# Interface swaps in a nanobody against spermatogenesis-associated protein 4

The target, spermatogenesis-associated protein 4: MLPREVLKWLQSLDLSLPIRNTRRDFSNGYLIAEIFSWYYPKEIQMHSFDNGTSIETKTGNWSIITRFFQRQEFVIPREEIEGTIHCKPAAAQLLVQRIYAILTNRK

The starting nanobody, numbered sequentially along its chain: QVQLVESGGGLVQAGGSLRLSCAASGYTDSAFPMGWFRQAPGKEREGVAAMLSQSDNTLYADSVKGRFTISRDKGKNTVYLQMDSLKPEDTATYYCAANERPFWNVGPDHWGQGTQVTVSS

In silico complex, binder last:
Amino acid sequence: MLPREVLKWLQSLDLSLPIRNTRRDFSNGYLIAEIFSWYYPKEIQMHSFDNGTSIETKTGNWSIITRFFQRQEFVIPREEIEGTIHCKPAAAQLLVQRIYAILTNRK
Amino acid sequence: QVQLVESGGGLVQAGGSLRLSCAASGYTDSAFPMGWFRQAPGKEREGVAAMLSQSDNTLYADSVKGRFTISRDKGKNTVYLQMDSLKPEDTATYYCAANERPFWNVGPDHWGQGTQVTVSS
Repeated sequence: MLPREVLKWLQSLDLSLPIRNTRRDFSNGYLIAEIFSWYYPKEIQMHSFDNGTSIETKTGNWSIITRFFQRQEFVIPREEIEGTIHCKPAAAQLLVQRIYAILTNRK
Repeated sequence: QVQLVESGGGLVQAGGSLRLSCAASGYTDSAFPMGWFRQAPGKEREGVAAMLSQSDNTLYADSVKGRFTISRDKGKNTVYLQMDSLKPEDTATYYCAANERPFWNVGPDHWGQGTQVTVSS
């Protein structure tokens, strides 16, 4: 499960959707985009993203997100992204914790 | 003009394997995803697999996850779909697709001619 400090951080962002299942809820990239939209509103704008489960939706969302990661030079393991997309155990948890560290300058 | 040419389809028995190839030409600045769709007679075209161009991350439909593998030959602008453990339900025309824009969610910009895959029981 996500650490308590990460959960409090996520709650402070007042995200548009509840997080009920970390593995499933981050899979389409929509919540990941929303997190970054609060920090980088000029780079990530939510009108470019859809909250759906089709391969078309996931591909579009993650294409924008991964291009953004490259532009910002964020070091995010490929397996954390791929595992999140495919709902693999713990992948979304690791990815969200890494994002938390990046955005809050914590280890 | 982007052109997509599929190959590798055919007739195979259930449990067998096929490898589809899609050669892309005219692709001048392709930082965008490529993928595979399929359409059985009388059914809607559906997404099967996609590959993000910059990260090489992959996406799969639930019905093929674990059986199909998408990959890319970076030097040749060629995308592959390895199809293992084929089922009669996989019978369809398979289309290669590409998008020249960052937004795949409105559908791909370019389609190949399609290649037939038939899985007999």

All structures and binding outcomes here are computed predictions, not experimental measurements.

## Gln54→Lys

Gln54, in the binder's CDR2 loop, packs against the target's Arg67. With lysine in its place, the mutant is predicted to bind more loosely than the starting design, which remains the current lead. No reliable pose emerges, but a plausible cause is repulsion between the new positive charge and the arginine.

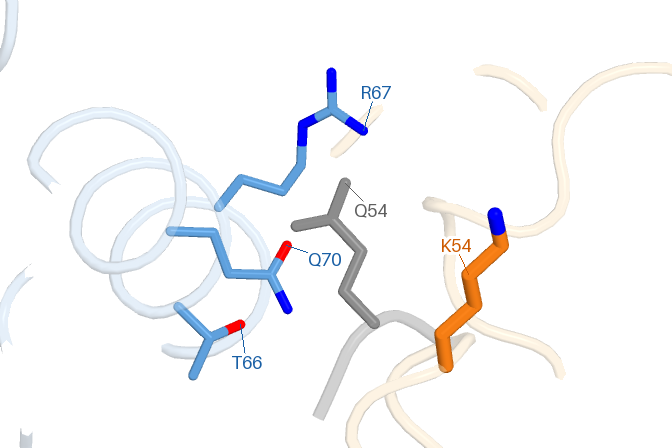
Gln54→Lys near the target's Thr66, Arg67 and Gln70, with the old side chain in gray, the new one in orange and target residues in blue. Throughout, dashed lines are the polar contacts of just the one model drawn; the text goes by what most predictions agree on, which may be fewer bonds.

## Ser55→Pro

The backbone of Ser55, also in CDR2, hydrogen-bonds to the target's Arg78. The proline mutant is predicted to be a worse binder and is set aside. Its placement is uncertain. Proline restricts backbone angles and lacks an amide hydrogen, so it may distort this turn.

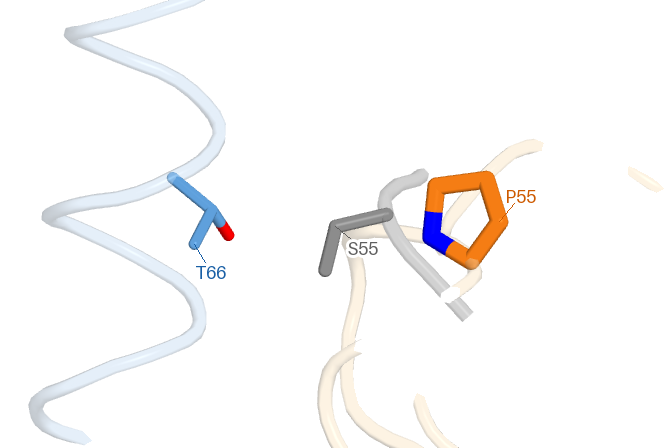
Ser55→Pro, laid onto the earlier pose, near the target's Thr66.

## Leu59→Tyr

The binder's Leu59, in CDR2, nestles among the target's Ile55, Lys58, Thr59 and Ile85. With tyrosine here, the model expects binding to fall, and leucine stays. The mutant has no dependable pose, though a long ring with a polar tip may fit poorly where leucine meets largely nonpolar surfaces.

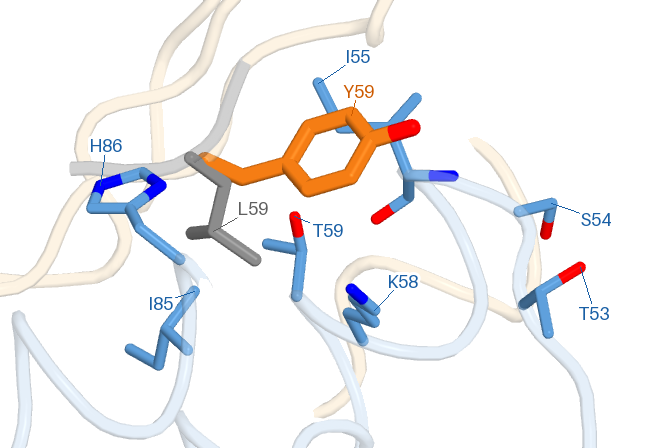
Leu59→Tyr, laid onto the earlier pose, with target residues including Ile55, Lys58, Thr59 and Ile85.

## Gln54→Lys and Trp104→Phe

This mutant pairs the lysine swap near the target's Arg67 with a smaller ring at CDR3's Trp104, which rests on the target's Glu56 and Thr59. The predicted effect on binding is unfavorable, and neither swap is kept. The pose is unresolved, and since Lys54 is already a setback alone, the phenylalanine cannot be judged.

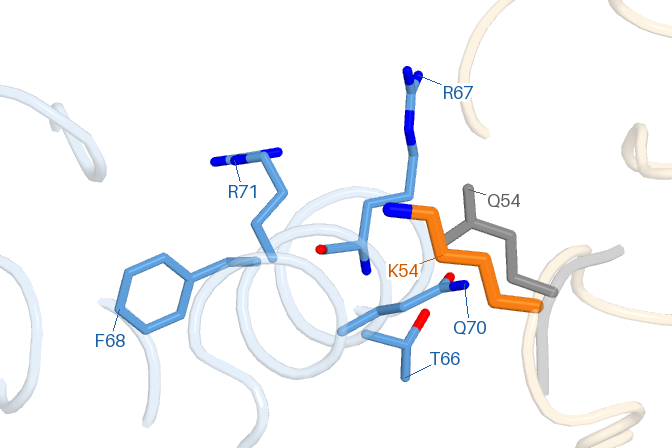
Gln54→Lys, laid onto the earlier pose, with target residues including Thr66, Arg67 and Gln70.

## Ala31→Asp and Met34→Ile

Both swaps lie in CDR1, where Ala31 only grazes the target's Arg67 and Met34 makes no lasting target contact. The mutant is predicted to bind more tightly and becomes the current lead.

Asp31 forms a backbone hydrogen bond to Arg67, while Ile34 stays out of the interface. The binder's Pro102 also meets Arg67, although its Leu59, Tyr60 and Phe103 each lose some packing. An acid beside an arginine is an attractive explanation, but this mutant cannot separate the two swaps.

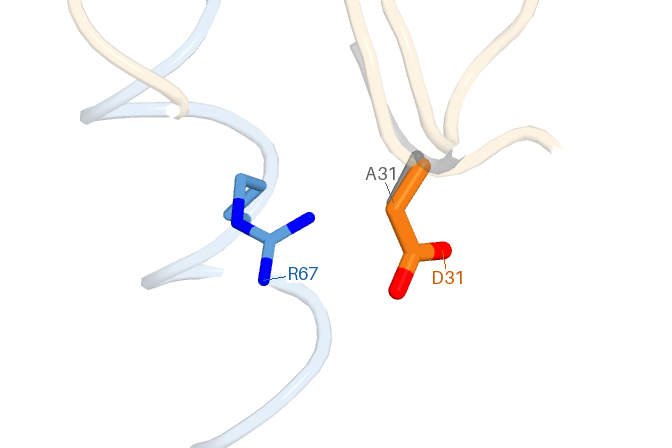
Ala31→Asp beside the target's Arg67.

## Asn57→Ile

Asn57, in CDR2, hydrogen-bonds to the target's Glu82 and the backbone of Arg78, and packs against Ile81 and Glu82. The isoleucine mutant is predicted to be a better binder and takes over as the current lead, carrying Asp31 and Ile34 with it.

Ile57 gives up the hydrogen bonds but keeps the packing, with small contact shifts elsewhere. Polar groups must shed water to pair up, so those bonds may be worth less than a nonpolar side chain against Ile81.

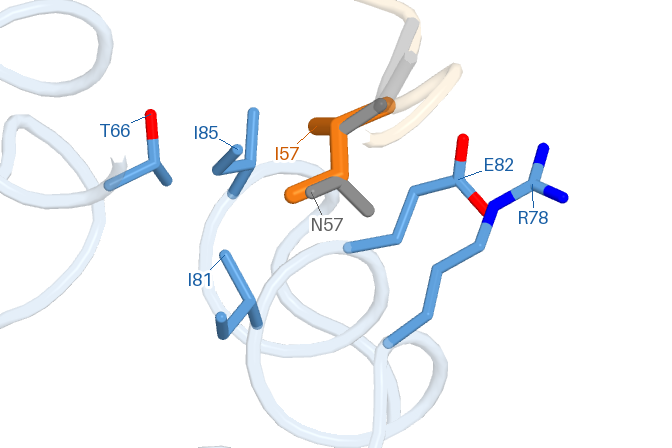
Asn57→Ile with target residues including Arg78, Ile81 and Glu82.

## Gln54→Glu and Leu59→Arg

In the current lead's CDR2, Gln54 hydrogen-bonds to the target's Gln70, and Leu59 packs against the target's Lys58, Thr59 and Ile85. With both replaced by charged residues, the model expects binding to fall sharply, and the mutant is dropped. No trustworthy pose is found. Arginine in a nonpolar site beside Lys58 looks costly, but the glutamate may share the blame.

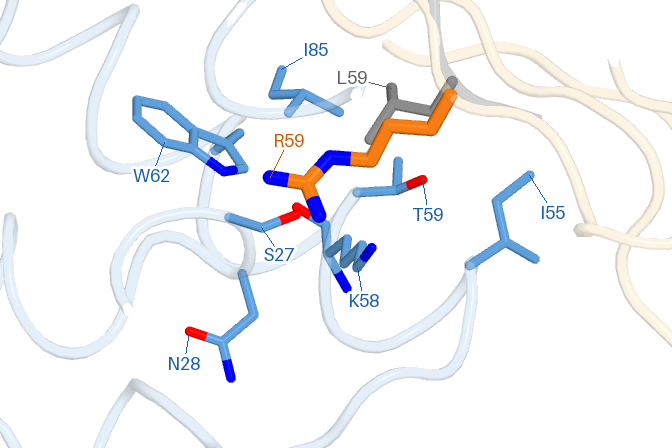
Leu59→Arg, laid onto the earlier pose, with target residues including Ile55, Lys58, Thr59 and Ile85.

## Phe103→Tyr

Phe103, in CDR3, lies against the target's Ser48 and Ile64. Adding a hydroxyl has essentially no predicted effect on binding, and the current lead stands. Tyr103 holds no consistent contact, while the binder's Leu52 picks up the target's Thr59. The original ring's packing may contribute little.

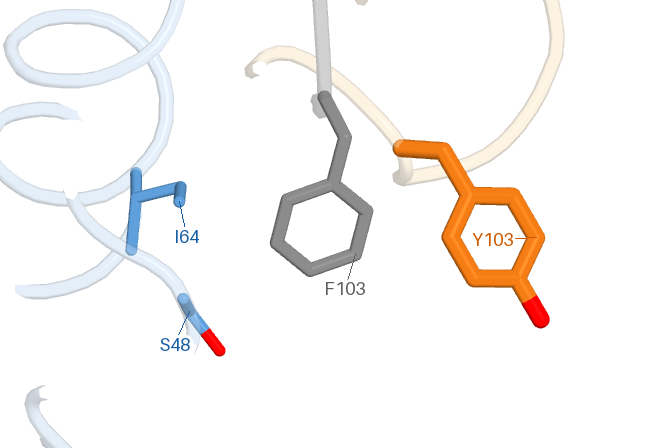
Phe103→Tyr with the target's Ser48 and Ile64.

## Pro33→Arg

Pro33, in CDR1, sits against the target's helix at Thr59 and Ser63. The arginine mutant is predicted to bind far more loosely and is discarded. The model cannot place it with confidence. A long, charged side chain probably finds neither room nor a compensating charge against these small, neutral residues.

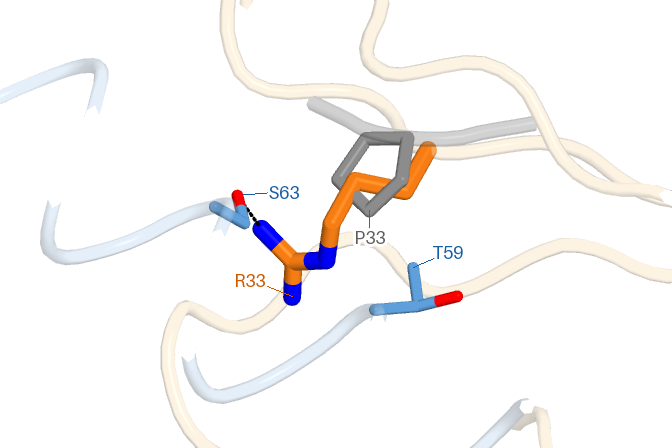
Pro33→Arg with the target's Thr59 and Ser63.

## Pro102→Val

Pro102, in CDR3, touches the target's Ile64 in the current lead. Valine is predicted to be a neutral change and is not adopted. Val102 packs against the target's Ser63 and Arg67 instead, while the binder's Phe32 loses Arg67 and its Pro33 loses Ser63. The gains and losses may simply cancel.

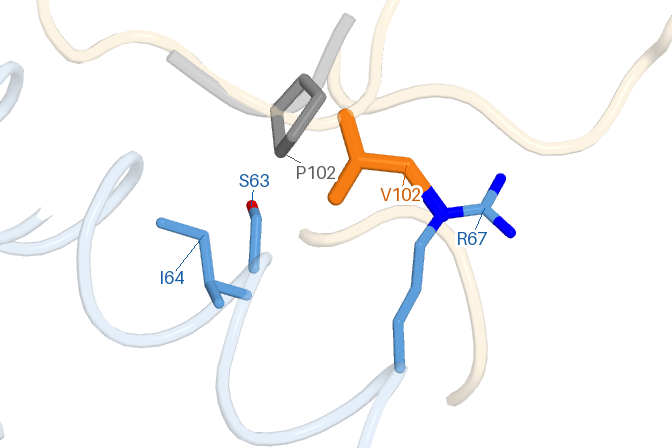
Pro102→Val with the target's Ser63, Ile64 and Arg67.

## Trp104→Phe and Asn105→Val

In CDR3, Trp104 covers the target's Glu56 and Thr59, and Asn105 touches and hydrogen-bonds to the target's Asp50. For this double swap, the model expects binding to fall, so the current lead is retained.

Phe104 only brushes Glu56, Val105 hardly reaches the target's Ser48, and neighboring Phe103 loses Ser48. The smaller ring may leave surface uncovered, but the lost hydrogen bond is also a candidate.

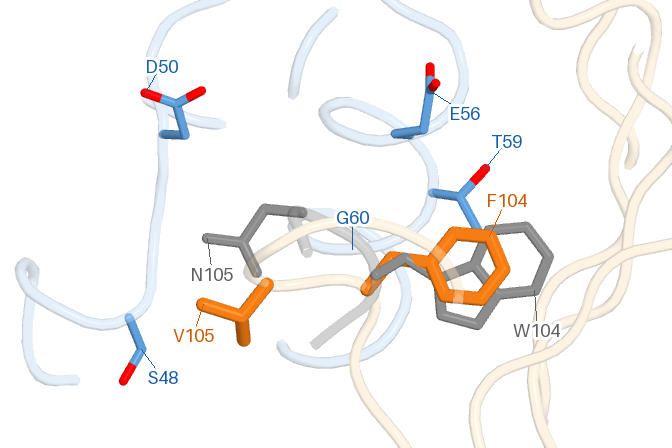
Trp104→Phe and Asn105→Val with target residues including Ser48, Asp50, Glu56 and Thr59.

## Asn105→Lys

Here Asn105, the binder's link to the target's Asp50, changes alone. The predicted effect on binding is negligible, and asparagine stays. Lys105 forms no salt bridge with Asp50, nor any other stable contact. The hydrogen bond therefore seems dispensable, which shifts suspicion for the previous result toward the loss of Trp104.

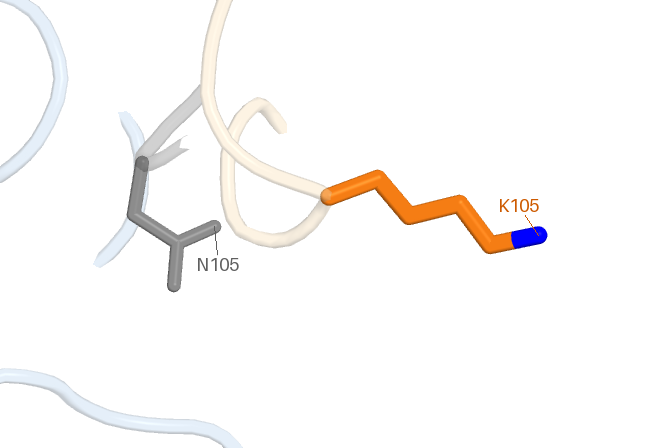
Asn105→Lys, with the old binder laid onto the new pose and no target residue close enough to draw.

## Phe32→Ile

Phe32, in CDR1, leans on the target's Arg67. The isoleucine mutant is predicted to bind much like the current lead, which is kept. Ile32 falls out of contact, and the binder's Phe103 and Trp104 lose some packing, but its Asp29 gains a salt bridge to Arg67. That charge pair may offset the missing ring.

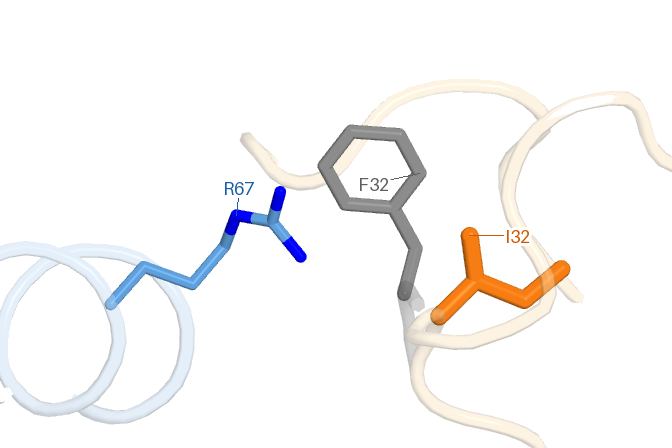
Phe32→Ile beside the target's Arg67.

## Asn105→Pro

This swap puts a rigid residue where CDR3's Asn105 hydrogen-bonds to the target's Asp50. The change is probably neutral, by prediction, and is not carried forward. Pro105 has no settled contact, and the binder's Phe32, Pro33 and Trp104 shed some packing while Leu52 gains some. The position appears to tolerate even a constrained backbone.

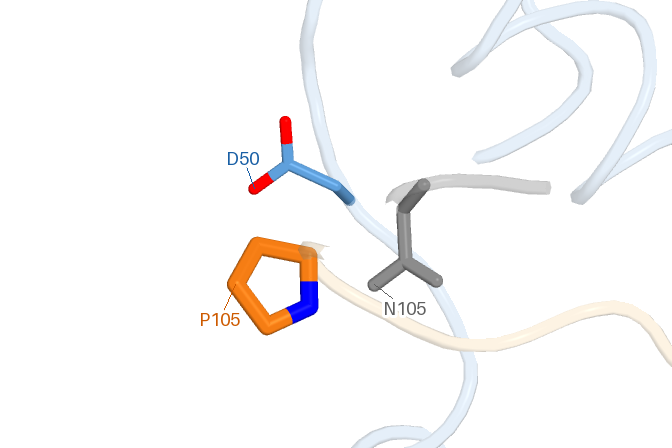
Asn105→Pro with the target's Asp50.

## Asn105→Ile

A branched, nonpolar side chain now replaces Asn105, the partner of the target's Asp50. The model expects binding to hold, and the current lead is unchanged. Ile105 packs on the target's Ser48, which the binder's Phe103 releases, apparently an even trade. Isoleucine closely resembles valine, so this further implicates Phe104 in the Trp104→Phe and Asn105→Val mutant.

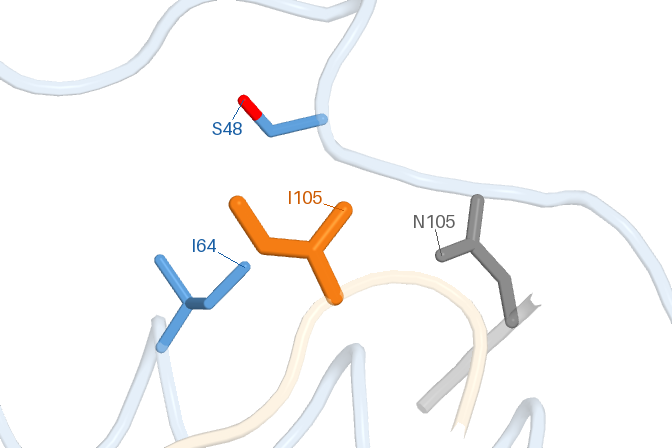
Asn105→Ile, with the old binder laid onto the new pose, near the target's Ser48 and Ile64.

## Leu52→His and Trp104→His

Leu52, in CDR2, packs against the target's Trp62 and Ser63, while CDR3's Trp104 lies over Glu56 and Thr59. Histidine at both positions has a strongly unfavorable predicted effect, and neither is kept. The mutant finds no convincing pose. Polar rings probably substitute poorly for these hydrophobic side chains, though the damage cannot be divided between them.

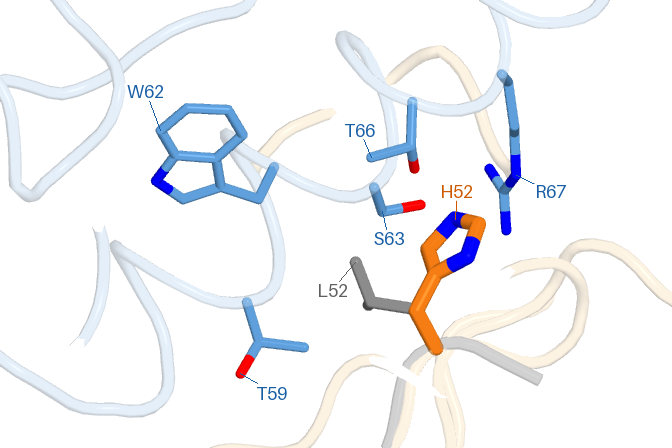
Leu52→His with target residues including Thr59, Trp62 and Ser63.

## Phe103→Trp

This swap enlarges the CDR3 ring that touches the target's Ser48 and Ile64. The mutant is predicted to bind about as tightly as the current lead, so phenylalanine remains. Trp103 keeps Ile64 but not Ser48, and the binder's Trp104 loses the target's Glu56. As with tyrosine, the choice of aromatic ring seems to matter little.

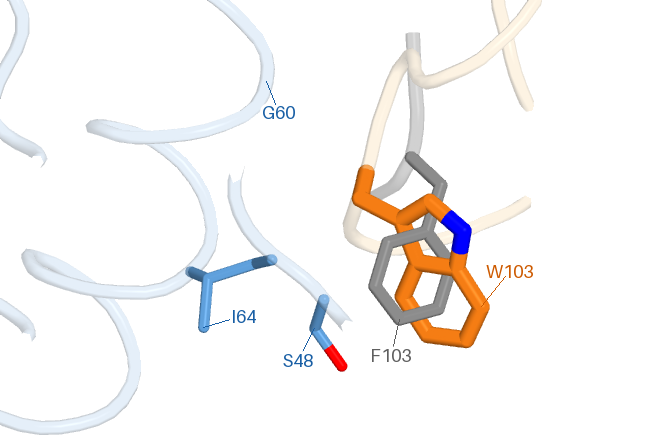
Phe103→Trp with the target's Ser48, Gly60 and Ile64.

## Pro33→Ile

CDR1's Pro33, packed against the target's Thr59 and Ser63, is exchanged for isoleucine. The mutant is predicted to be a far better binder and becomes the current lead.

Ile33 touches the same residues, but new backbone hydrogen bonds appear elsewhere, from the binder's framework Gly47 to the target's Glu56 and from its Pro102 to Ser63. Its Phe32 loses Arg67, and Phe103 loses Ser48. A branched, uncharged side chain may fill this site better than proline and let the nanobody seat more snugly, without arginine's length and charge.

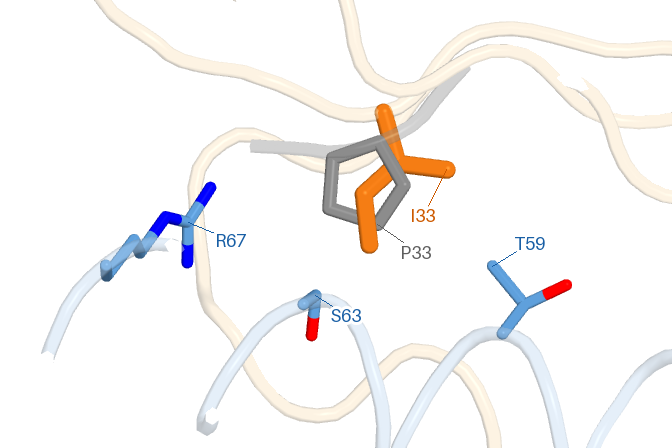
Pro33→Ile with the target's Thr59, Ser63 and Arg67.

## Asp31→Gly

In the current lead, CDR1's Asp31 forms a salt bridge with the target's Arg67. With glycine there, the model expects binding to fall, and aspartate is retained. Gly31 makes only glancing contact with Arg67. This suggests that Asp31 contributed to the earlier gain alongside Met34→Ile, although glycine's flexibility could also play a part.

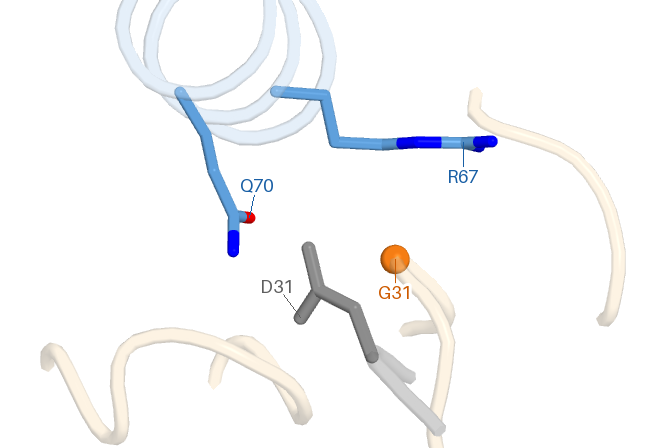
Asp31→Gly with the target's Arg67 and Gln70.

## The final design

The best design carries Ala31→Asp, Pro33→Ile, Met34→Ile and Asn57→Ile. It is predicted to bind far better than the starting nanobody, with a confidently modelled interface.

Its sequence: QVQLVESGGGLVQAGGSLRLSCAASGYTDSDFIIGWFRQAPGKEREGVAAMLSQSDITLYADSVKGRFTISRDKGKNTVYLQMDSLKPEDTATYYCAANERPFWNVGPDHWGQGTQVTVSS

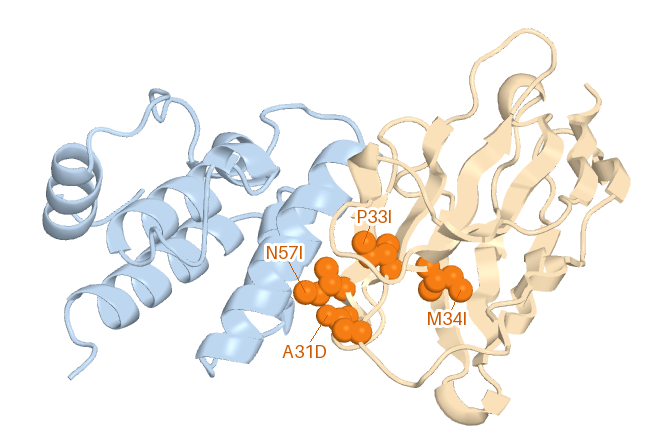
The final complex, with the target in pale blue, the binder in pale orange and side chains that differ from the start as orange spheres.

## What the target wants from a binder

The predictions favor hydrophobic packing across the target's helices. Binder position 33 does best with isoleucine against the target's Thr59 and Ser63, and position 57 prefers isoleucine to asparagine beside Arg78 and Ile81. Leucine suits position 59, among the target's Ile55, Lys58, Thr59 and Ile85. The binder's Leu52, on Trp62, and Trp104, on Glu56 and Thr59, also look worth keeping, though neither is changed alone.

Among polar contacts, the predictions favor aspartate at binder position 31, paired with the target's Arg67. The final model also has hydrogen bonds from the binder's Asp56 and Thr58 to the target's Arg78, Glu82 and His86, and from its Gly47 and Pro102 to Glu56 and Ser63. Binder positions 32, 102, 103 and 105 tolerate the single swaps tried, without predicted gain.

On the binder, the predictions argue against arginine at 33, glycine at 31, lysine at 54, proline at 55 and tyrosine at 59. They also disfavor, in combination, charges at 54 and 59 or histidines at 52 and 104.